Tir and a 69-residue minibinder: sixteen helix-surface questionsPlease discard the title line above, since it gives away the number of trials. The document starts here.

Molecular chaperone Tir and a minibinder: reading an interface through its substitutions

The target is the molecular chaperone Tir from Zoogloeaceae.

Target sequence: MAVPAPAPAPAPGNGVLVAGNTTYRGAFAIVSEAGEVSGSGTVEWANGERFRGTLVQGRRQGKGRFEWTSGQWYDGDWVNDRAVGQGVLQFPGGNRYEGAVQDGEPSGRGVLVFASGDRYTGEFLRGAFHGQGSYAWKNGNRYEGAWVMGKKHGQGRFYWPSGEAWEGEFRDDLKTDAGHEITASR

Starting design, the binder: MSEKQVILEKFLELLDLAKEYYPEAYDSMKDLYENFARSDDDDSEDYYEARDKLKEKLGWDFFIELLAR

Modelled complex:
């Protein structure tokens, strides 16, 4: 006699719940007198926005993917309907962010890859390059150093594709008189 | 350049974008700019209020392309 196969894993929820103009597909239930919904699966709102993940009393919680009708999406951590923690933001024009988020904005350490091929790795504050970071242009130029509100500002080093560099104080994206050239090594 | 001057320059960039892409909000954003410019502090909250009007209209992708560089 063949040993019976182990029981299959429980099937994911596959029911459909419609509450108001919102469709919930998966293991969802109304859990409050106010009509709040809890469960896991996919949610589609009347405006065409979608979420795949977990709701707790109507609020997105844990890991989940939210899709805007623009083609933008966020896949990452949720706390009480806010995108907070680690995640990926994909923009419809091809730009992509991966890293820390606060209220759906890059904030903390992360990587932004531009559709152009440019790349920023470093600190963000409220959506802008801030603190210490490295920006690499597609053409081979690179900057490593301080940023304020998306601009090179403070101590930094700019590299040309040759390997030559300039190190010093930057202000409003521009080199100042306080710096010096660095010869390419080897 | 002071932190206030950095914020003022970013604010002017926002106003230029509003004039082109969201002219309906331009006057209210200009009022925020002028209020901030007259003040003695460098609190950036007026800037972010104006920025968020454009962000809501144009989306993050547009912002990243135009303001992060």
């Amino acid at each position: 006699m063949a040993v019976p196969a182990p029981a299959p894993a429980p099937a994911p929820g596959n029911g459909v719940l419609v509450a108001g103009n919102t469709t919930y597909r998966g293991a969802f239930a109304i859990v409050s007198e106010a009509g709040e919904v809890s469960g896991s699966g996919t949610v589609e709102w009347a405006n065409g926005e979608r979420f795949r993940g977990t709701l707790v009393q109507g609020r997105r919680q844990g890991k989940g993917r939210f899709e805007w009708t623009s083609g933008q999406w966020y896949d990452g951590d949720w706390v009480n309907d806010r995108a907070v923690g680690q995640g990926v933001l994909q923009f419809p024009g091809g730009n992509r962010y991966e890293g820390a988020v606060q209220d759906g904005e890059p904030s903390g350490r992360g990587v932004l890859v531009f559709a152009s091929g440019d790349r920023y790795t470093g600190e963000f504050l409220r959506g802008a390059f801030h603190g210490q970071g490295s920006y690499a242009w597609k053409n081979g130029n690179r900057y490593e150093g301080a940023w304020v509100m998306g601009k090179k500002h403070g101590q930094g080093r700019f590299y040309w594709p040759s390997g030559e560099a300039w190190e010093g104080e930057f202000r409003d994206d521009l080199k100042t008189d306080a710096g010096h050239e660095i010869t390419a090594s080897r | 350049m002071s932190e206030k001057q950095v914020i003022l320059e970013k604010f002017l960039e926002l106003l230029d974008l509003a004039k082109e892409y969201y002219p309906e909000a331009y006057d209210s954003m200009k009022d925020l700019y002028e209020n901030f410019a007259r003040s003695d502090d460098d609190d950036s909250e007026d800037y972010y209020e104006a920025r968020d009007k454009l962000k809501e209209k144009l989306g993050w992708d547009f912002f990243i392309e135009l303001l992060a560089r």

Every structure and every outcome described here is computed, not measured, so all statements about binding are predictions.

The working design is the starting design. What happens in a mutant with R51N and W60Q? The binder's Arg51, on helix 3, forms a salt bridge with target Glu105, and its side chain hydrogen-bonds to the backbone of target Arg126. Trp60, on helix 4, lies against target Phe91, Glu105 and Gly127.

Prediction: the mutant is predicted to bind more weakly, and the working design stays. The model finds no reliable placement for it, so there are no new contacts to read. A likely reason is that Asn51 carries no charge to pair with Glu105, though W60Q may share the blame.

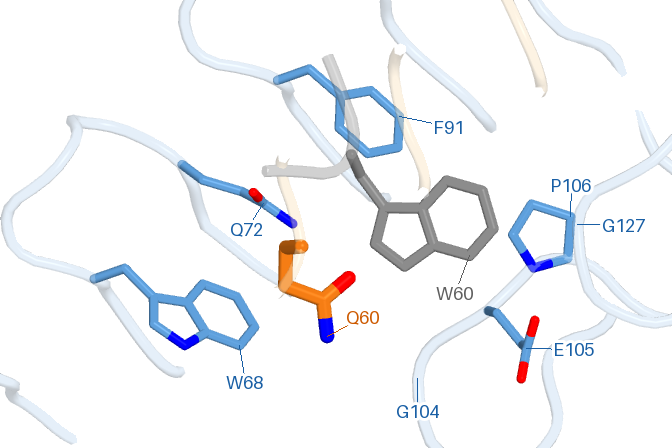
Close-up of W60Q near target residues Phe91, Glu105 and Gly127, with the old side chain gray, the new one orange and the target blue. Here and below, any dashes link polar atoms that lie close in one sampled model; only those that persist from model to model count as bonds in the text.

What if Y47L, R51Q and A68F are made together? Tyr47, on helix 3, rests against target Met149. Arg51 holds Glu105 and the Arg126 backbone, as before. Ala68, near the end of helix 4, touches target Phe129.

Prediction: this combination is computed to be unfavorable, and the working design is unchanged. Its pose is too uncertain to show what the new residues do. Gln51, like Asn51, is uncharged and cannot keep the salt bridge, which may contribute; the three substitutions cannot be separated.

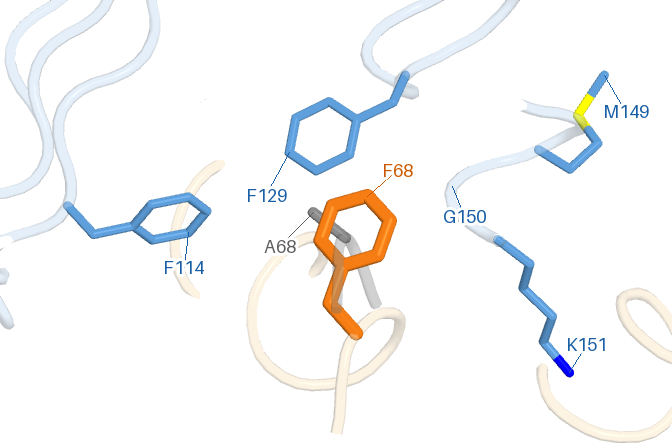
Close-up of A68F with target residues Phe114, Phe129 and Met149.

Does the interface accept E9R, R51K and K55I? Glu9, on helix 1, sits near target Asp172, which is also negative. Arg51 makes its two contacts, and Lys55, on helix 3, forms a second salt bridge with Glu105.

Prediction: the mutant is predicted to bind more weakly, so it is not carried forward. No dependable new contacts emerge. Ile55 has no charge for Glu105, a plausible loss, while any gain from placing a positive Arg9 near Asp172 is not enough to rescue the trio.

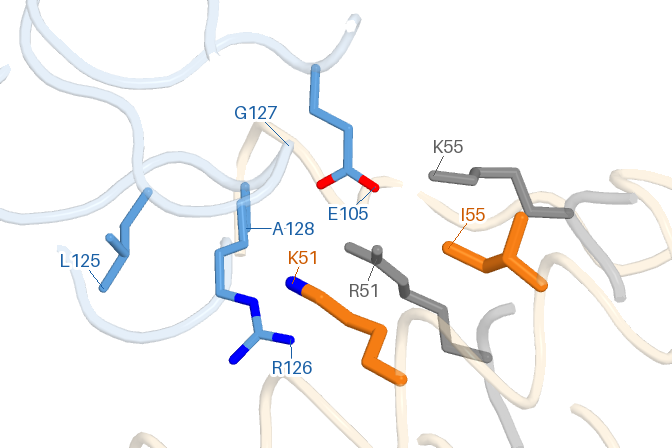
Close-up of R51K and K55I, laid onto the earlier design's pose, with target residues Glu105, Arg126 and Gly127.

How do E9S, E45Q and E65L fare as a set? Glu9 is the residue near Asp172. Glu45, on helix 3, forms a salt bridge with target Arg126. Glu65, on helix 4, hydrogen-bonds to target Asn95 and lies against target Phe114.

Prediction: the set is computed to be unfavorable, and the working design stands. The model does not settle on one arrangement. Gln45 is neutral, so it probably gives up the charge pairing with Arg126, but the loss cannot be assigned to any one substitution.

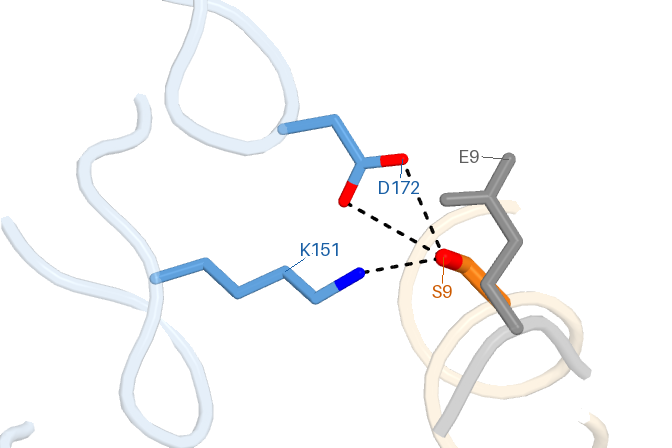
Close-up of E9S with target residues Lys151 and Asp172.

What do R51N and I64M do in the same mutant? Arg51 again provides the link to Glu105 and to the Arg126 backbone. Ile64, on helix 4, rests against target Asn95 and Leu112.

Prediction: weaker binding is predicted, and the working design is kept. The contacts of Met64 cannot be read, because the pose is unreliable. Losing the positive charge at position 51 is a possible cause; whether Met64 helps or hurts remains open.

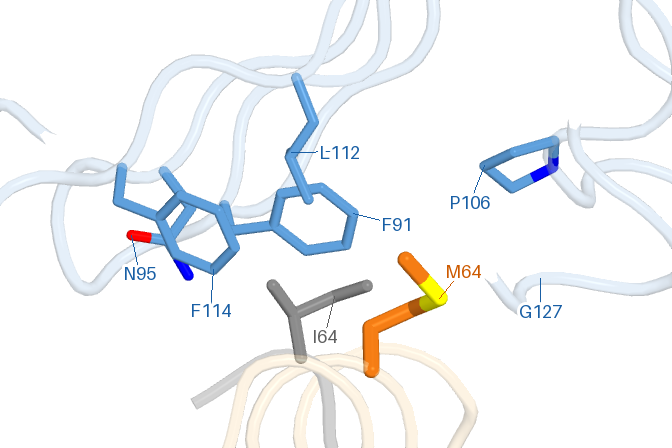
Close-up of I64M with target residues Phe91, Asn95, Leu112 and Phe114.

Can the binder take E13S, R51L and I64D? Glu13, on helix 1, forms a salt bridge with target Lys151. Arg51 and Ile64 have the contacts already described, with Glu105 and Arg126 and with Asn95 and Leu112.

Prediction: the mutant is computed to be unfavorable and is set aside. No trustworthy contacts replace the old ones. Asp64 puts a charge where a greasy side chain met Leu112, which probably suits the site poorly, but two salt bridges are at risk as well.

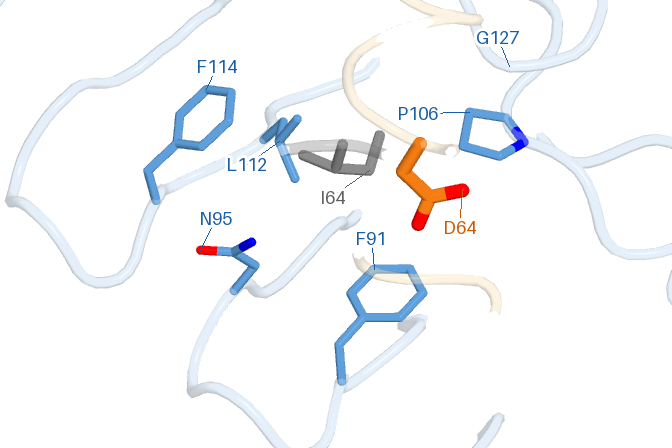
Close-up of I64D, laid onto the earlier design's pose, with target residues Phe91, Asn95, Leu112 and Phe114.

What follows from D61L with E65Y? Asp61, on helix 4, touches target Phe91 and Pro92, and its side chain hydrogen-bonds to the Gly93 backbone and to Asn95. Glu65 also hydrogen-bonds to Asn95 and lies against Phe114.

Prediction: the pair is predicted to bind more weakly, and the working design remains in place. The model gives no firm view of the new side chains. Leu61 cannot make the hydrogen bonds of Asp61, which may explain part of the result.

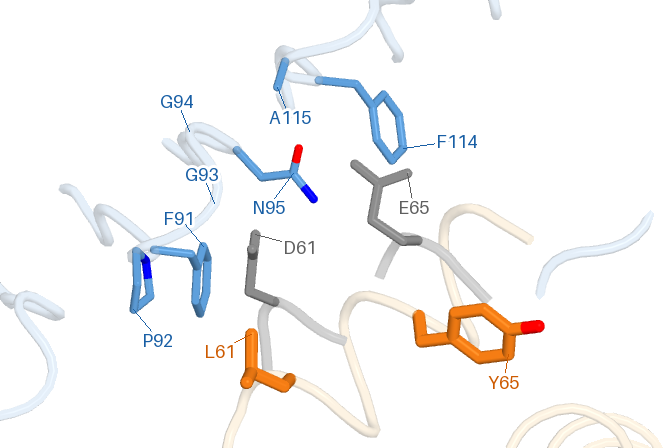
Close-up of D61L and E65Y with target residues Phe91, Gly93, Asn95 and Phe114.

What if E9Q, R51E and E65A are combined? Glu9 sits near Asp172, Arg51 bridges to Glu105 and holds the Arg126 backbone, and Glu65 reaches Asn95 and Phe114.

Prediction: the combination is computed to be unfavorable, and nothing is carried forward. Its placement on the target is unresolved. Glu51 would set a negative charge facing the negative Glu105, so repulsion is a reasonable suspicion, though the other two substitutions are not cleared.

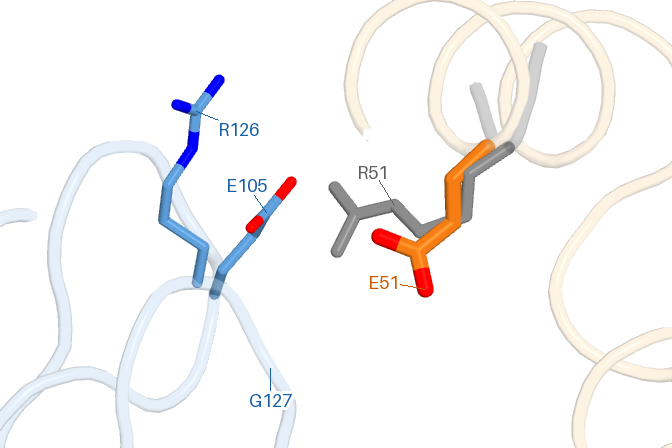
Close-up of R51E, laid onto the earlier design's pose, with target residues Glu105, Arg126 and Gly127.

What does W60H do on its own? Trp60 lies against target Phe91, Glu105 and Gly127, and nothing else changes.

Prediction: the mutant is predicted to bind more weakly, and the working design stays. Here the effect belongs to one substitution. His60 has no dependable contacts in the model; it is smaller and more polar than Trp, so it probably covers this surface less well.

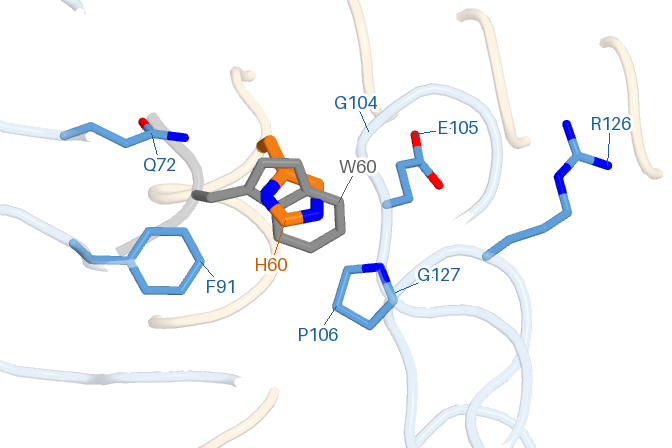
Close-up of W60H, laid onto the earlier design's pose, with target residues Phe91, Glu105 and Gly127.

How does the interface respond to K10V with I64F? Lys10, on helix 1, touches target Met149 and Lys151, and its side chain hydrogen-bonds to the Met149 backbone. Ile64 rests against Asn95 and Leu112.

Prediction: this mutant is predicted to bind far more tightly and becomes the working design. Phe64 keeps Asn95 and Leu112 and adds Phe91 and Phe114. Val10 keeps both neighbors but loses the hydrogen bond, and Glu65 loses its own to Asn95. The larger aromatic side chain among greasy neighbors is a likely source of the gain, but the two substitutions are not tested apart.

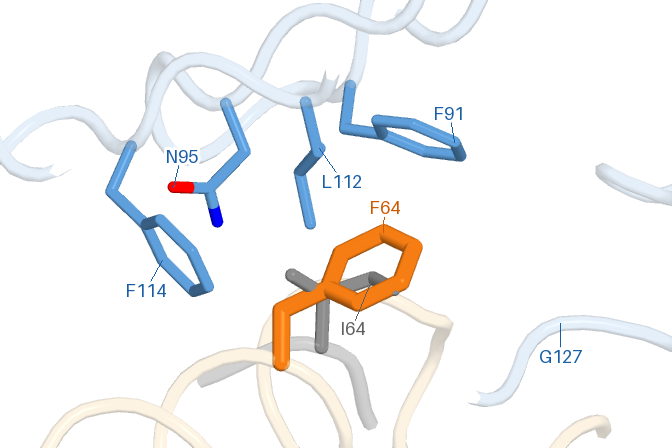
Close-up of I64F with target residues Phe91, Asn95, Leu112 and Phe114.

What does Y48F do alone in this new working design? Tyr48, on helix 3, lies against target Arg126.

Prediction: the substitution is computed to be favorable, and the mutant becomes the working design. Phe48 touches Leu125 and Met149 as well as Arg126, and the binder's Asp52 gains a salt bridge with Arg126. Phe lacks Tyr's polar hydroxyl, which probably suits the greasy side chains of Leu125 and Met149.

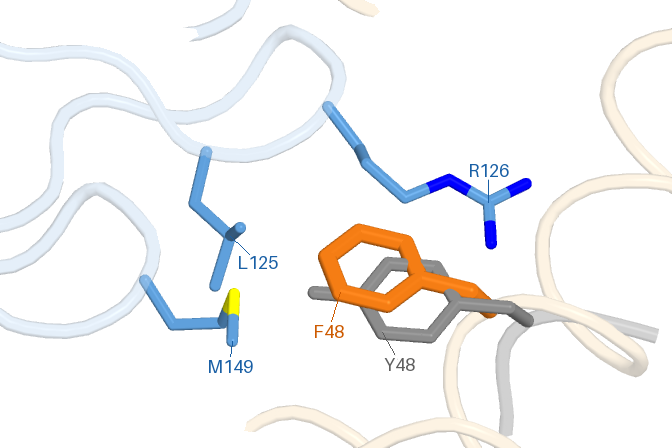
Close-up of Y48F with target residues Leu125, Arg126 and Met149.

Is S2T with R51K tolerated? Ser2, in the loop before helix 1, has no steady contact with the target. Arg51 still bridges to Glu105 and holds the Arg126 backbone, although its positive charge also lies close to that of Arg126.

Prediction: weaker binding is predicted, and the working design is retained. Lys51 keeps the hydrogen bond to the Arg126 backbone but not the salt bridge with Glu105, and Thr2 touches nothing steadily. The lost salt bridge is the likelier cause, though S2T is not tested separately.

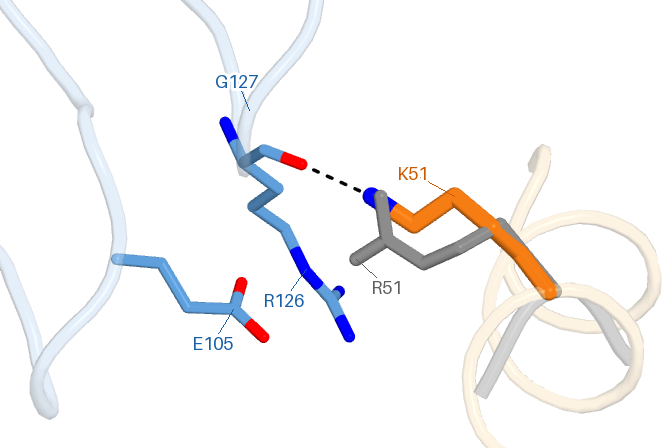
Close-up of R51K with target residues Glu105, Arg126 and Gly127.

What of D40P, R51K and A68Q together? Asp40, in a loop, has no steady target contact. Arg51 has the contacts just described, and Ala68 now lies against target Phe114.

Prediction: the trio is computed to be unfavorable, and the working design holds. Gln68 keeps Phe114 and gains a hydrogen bond to target Ser116, and Trp60 adds a contact with Pro106. Lys51 again lacks the salt bridge with Glu105, a plausible cost that these gains do not offset.

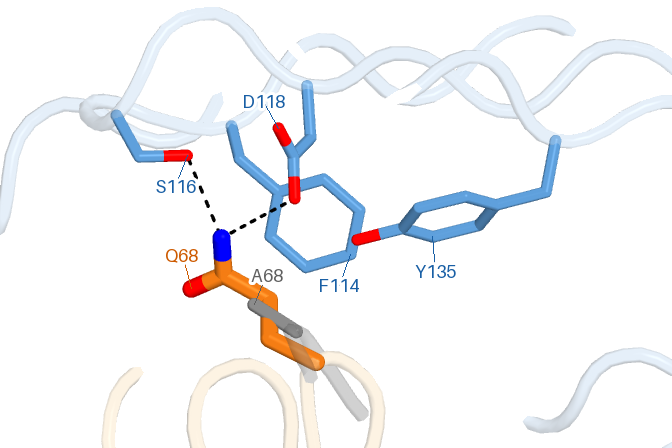
Close-up of A68Q with target residues Phe114, Ser116 and Asp118.

What happens with D52N, K55Q and W60F? Asp52, on helix 3, pairs with Arg126 but sits near the like-charged Glu105. Lys55 forms a salt bridge with Glu105, and Trp60 covers Phe91, Glu105 and Gly127.

Prediction: the mutant is predicted to bind far more weakly and is not carried forward. Asn52 has only marginal contact with Glu105 and Arg126, Gln55 has none that lasts, and Phe60 keeps Phe91 alone. Phe64 also loses Asn95 and Phe114. Two neutral replacements for charged partners, plus a smaller ring at position 60, fit this result, with their shares unknown.

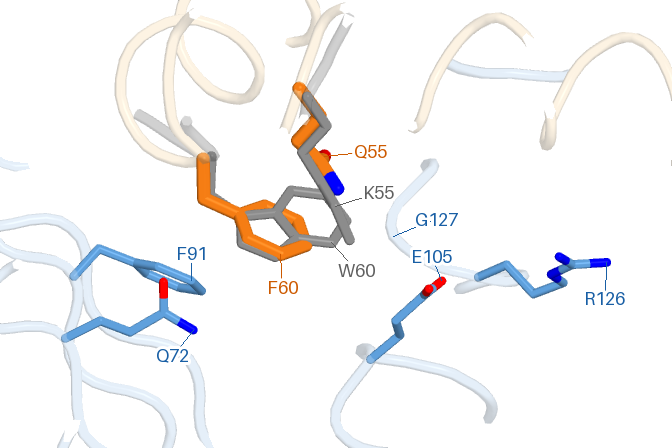
Close-up of W60F and K55Q with target residues Phe91, Glu105, Arg126 and Gly127.

Can V10K, W60F and A68E work together? Val10 lies against Lys151, Trp60 has its usual three neighbors, and Ala68 touches Phe114. V10K restores the starting residue.

Prediction: the combination is computed to be highly unfavorable, and the working design stays. The model offers no reliable contacts for the new residues. Glu68 brings a charge to the greasy Phe114, a possible problem, but the three substitutions remain entangled.

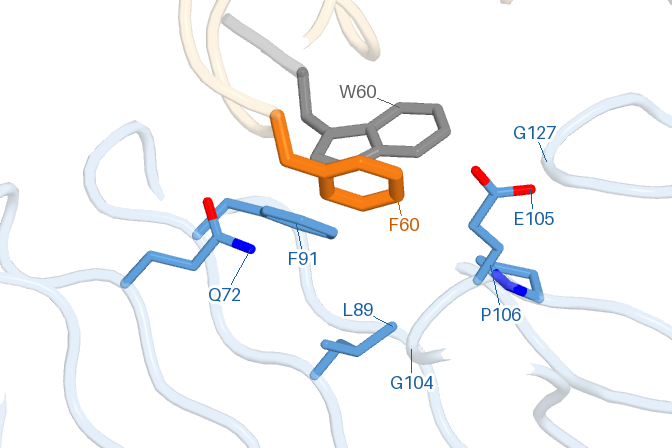
Close-up of W60F with target residues Phe91, Glu105, Pro106 and Gly127.

What do E34V, D40P and S44L bring? Glu34, on helix 2, and Asp40, in the loop, have no steady target contact. Ser44, on helix 3, only grazes Leu125 and Met149.

Prediction: the mutant is predicted to bind more tightly and becomes the working design. Leu44 still only grazes the same two residues, and positions 34 and 40 remain out of contact. Ile7 gains Val148, while Met1 loses Arg171. These small shifts do not clearly explain the gain, nor show which substitution matters.

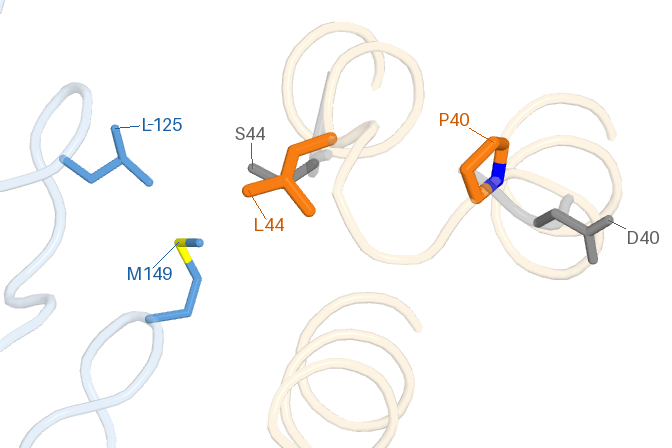
Close-up of S44L and D40P with target residues Leu125 and Met149.

The best design overall is this last mutant, predicted to bind far more tightly than the starting design. It carries K10V, E34V, D40P, S44L, Y48F and I64F.

Final design: MSEKQVILEVFLELLDLAKEYYPEAYDSMKDLYVNFARSPDDDLEDYFEARDKLKEKLGWDFFFELLAR

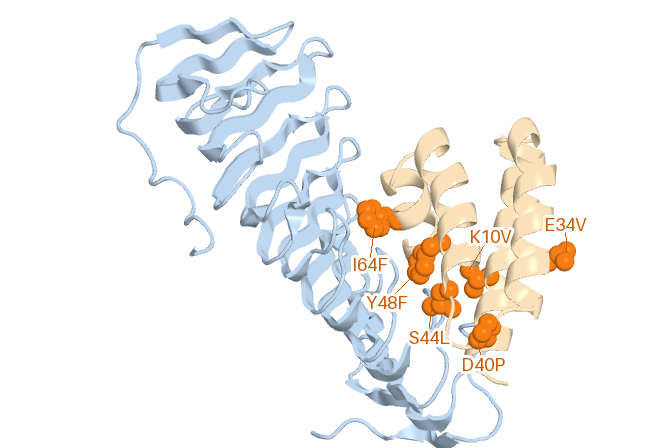
The whole final complex, with the target pale blue, the binder pale orange and the side chains that differ from the start shown as orange spheres.

What does this target want from a binder? The predictions favor a large aromatic side chain at position 64, where Phe meets Phe91, Asn95, Leu112 and Phe114, although its gain arrives together with K10V. They favor Phe over Tyr at position 48, beside Leu125, Arg126 and Met149, and this is tested alone. They favor keeping Trp60: His is worse by itself, and Gln and Phe appear only in losing combinations.

Charge matters around Glu105 and Arg126. Arg51 is the side chain to keep, since Asn, Gln, Lys, Leu and Glu all appear in weaker mutants, though always with company. Lys55 facing Glu105, Glu45 facing Arg126 and Glu13 facing Lys151 also look worth keeping, as does Asp61 for its hydrogen bonds to Gly93 and Asn95, with the same caution.

The predictions give no support for Phe, Gln or Glu in place of Ala68, or for trading away the charges that pair with the target. Replacing Glu9 near Asp172 looks tempting, yet no mutant that does so improves, and none tests it alone. The gain from positions 34, 40 and 44 remains unexplained; D40P also occurs in a losing mutant, so it does not guarantee a better design.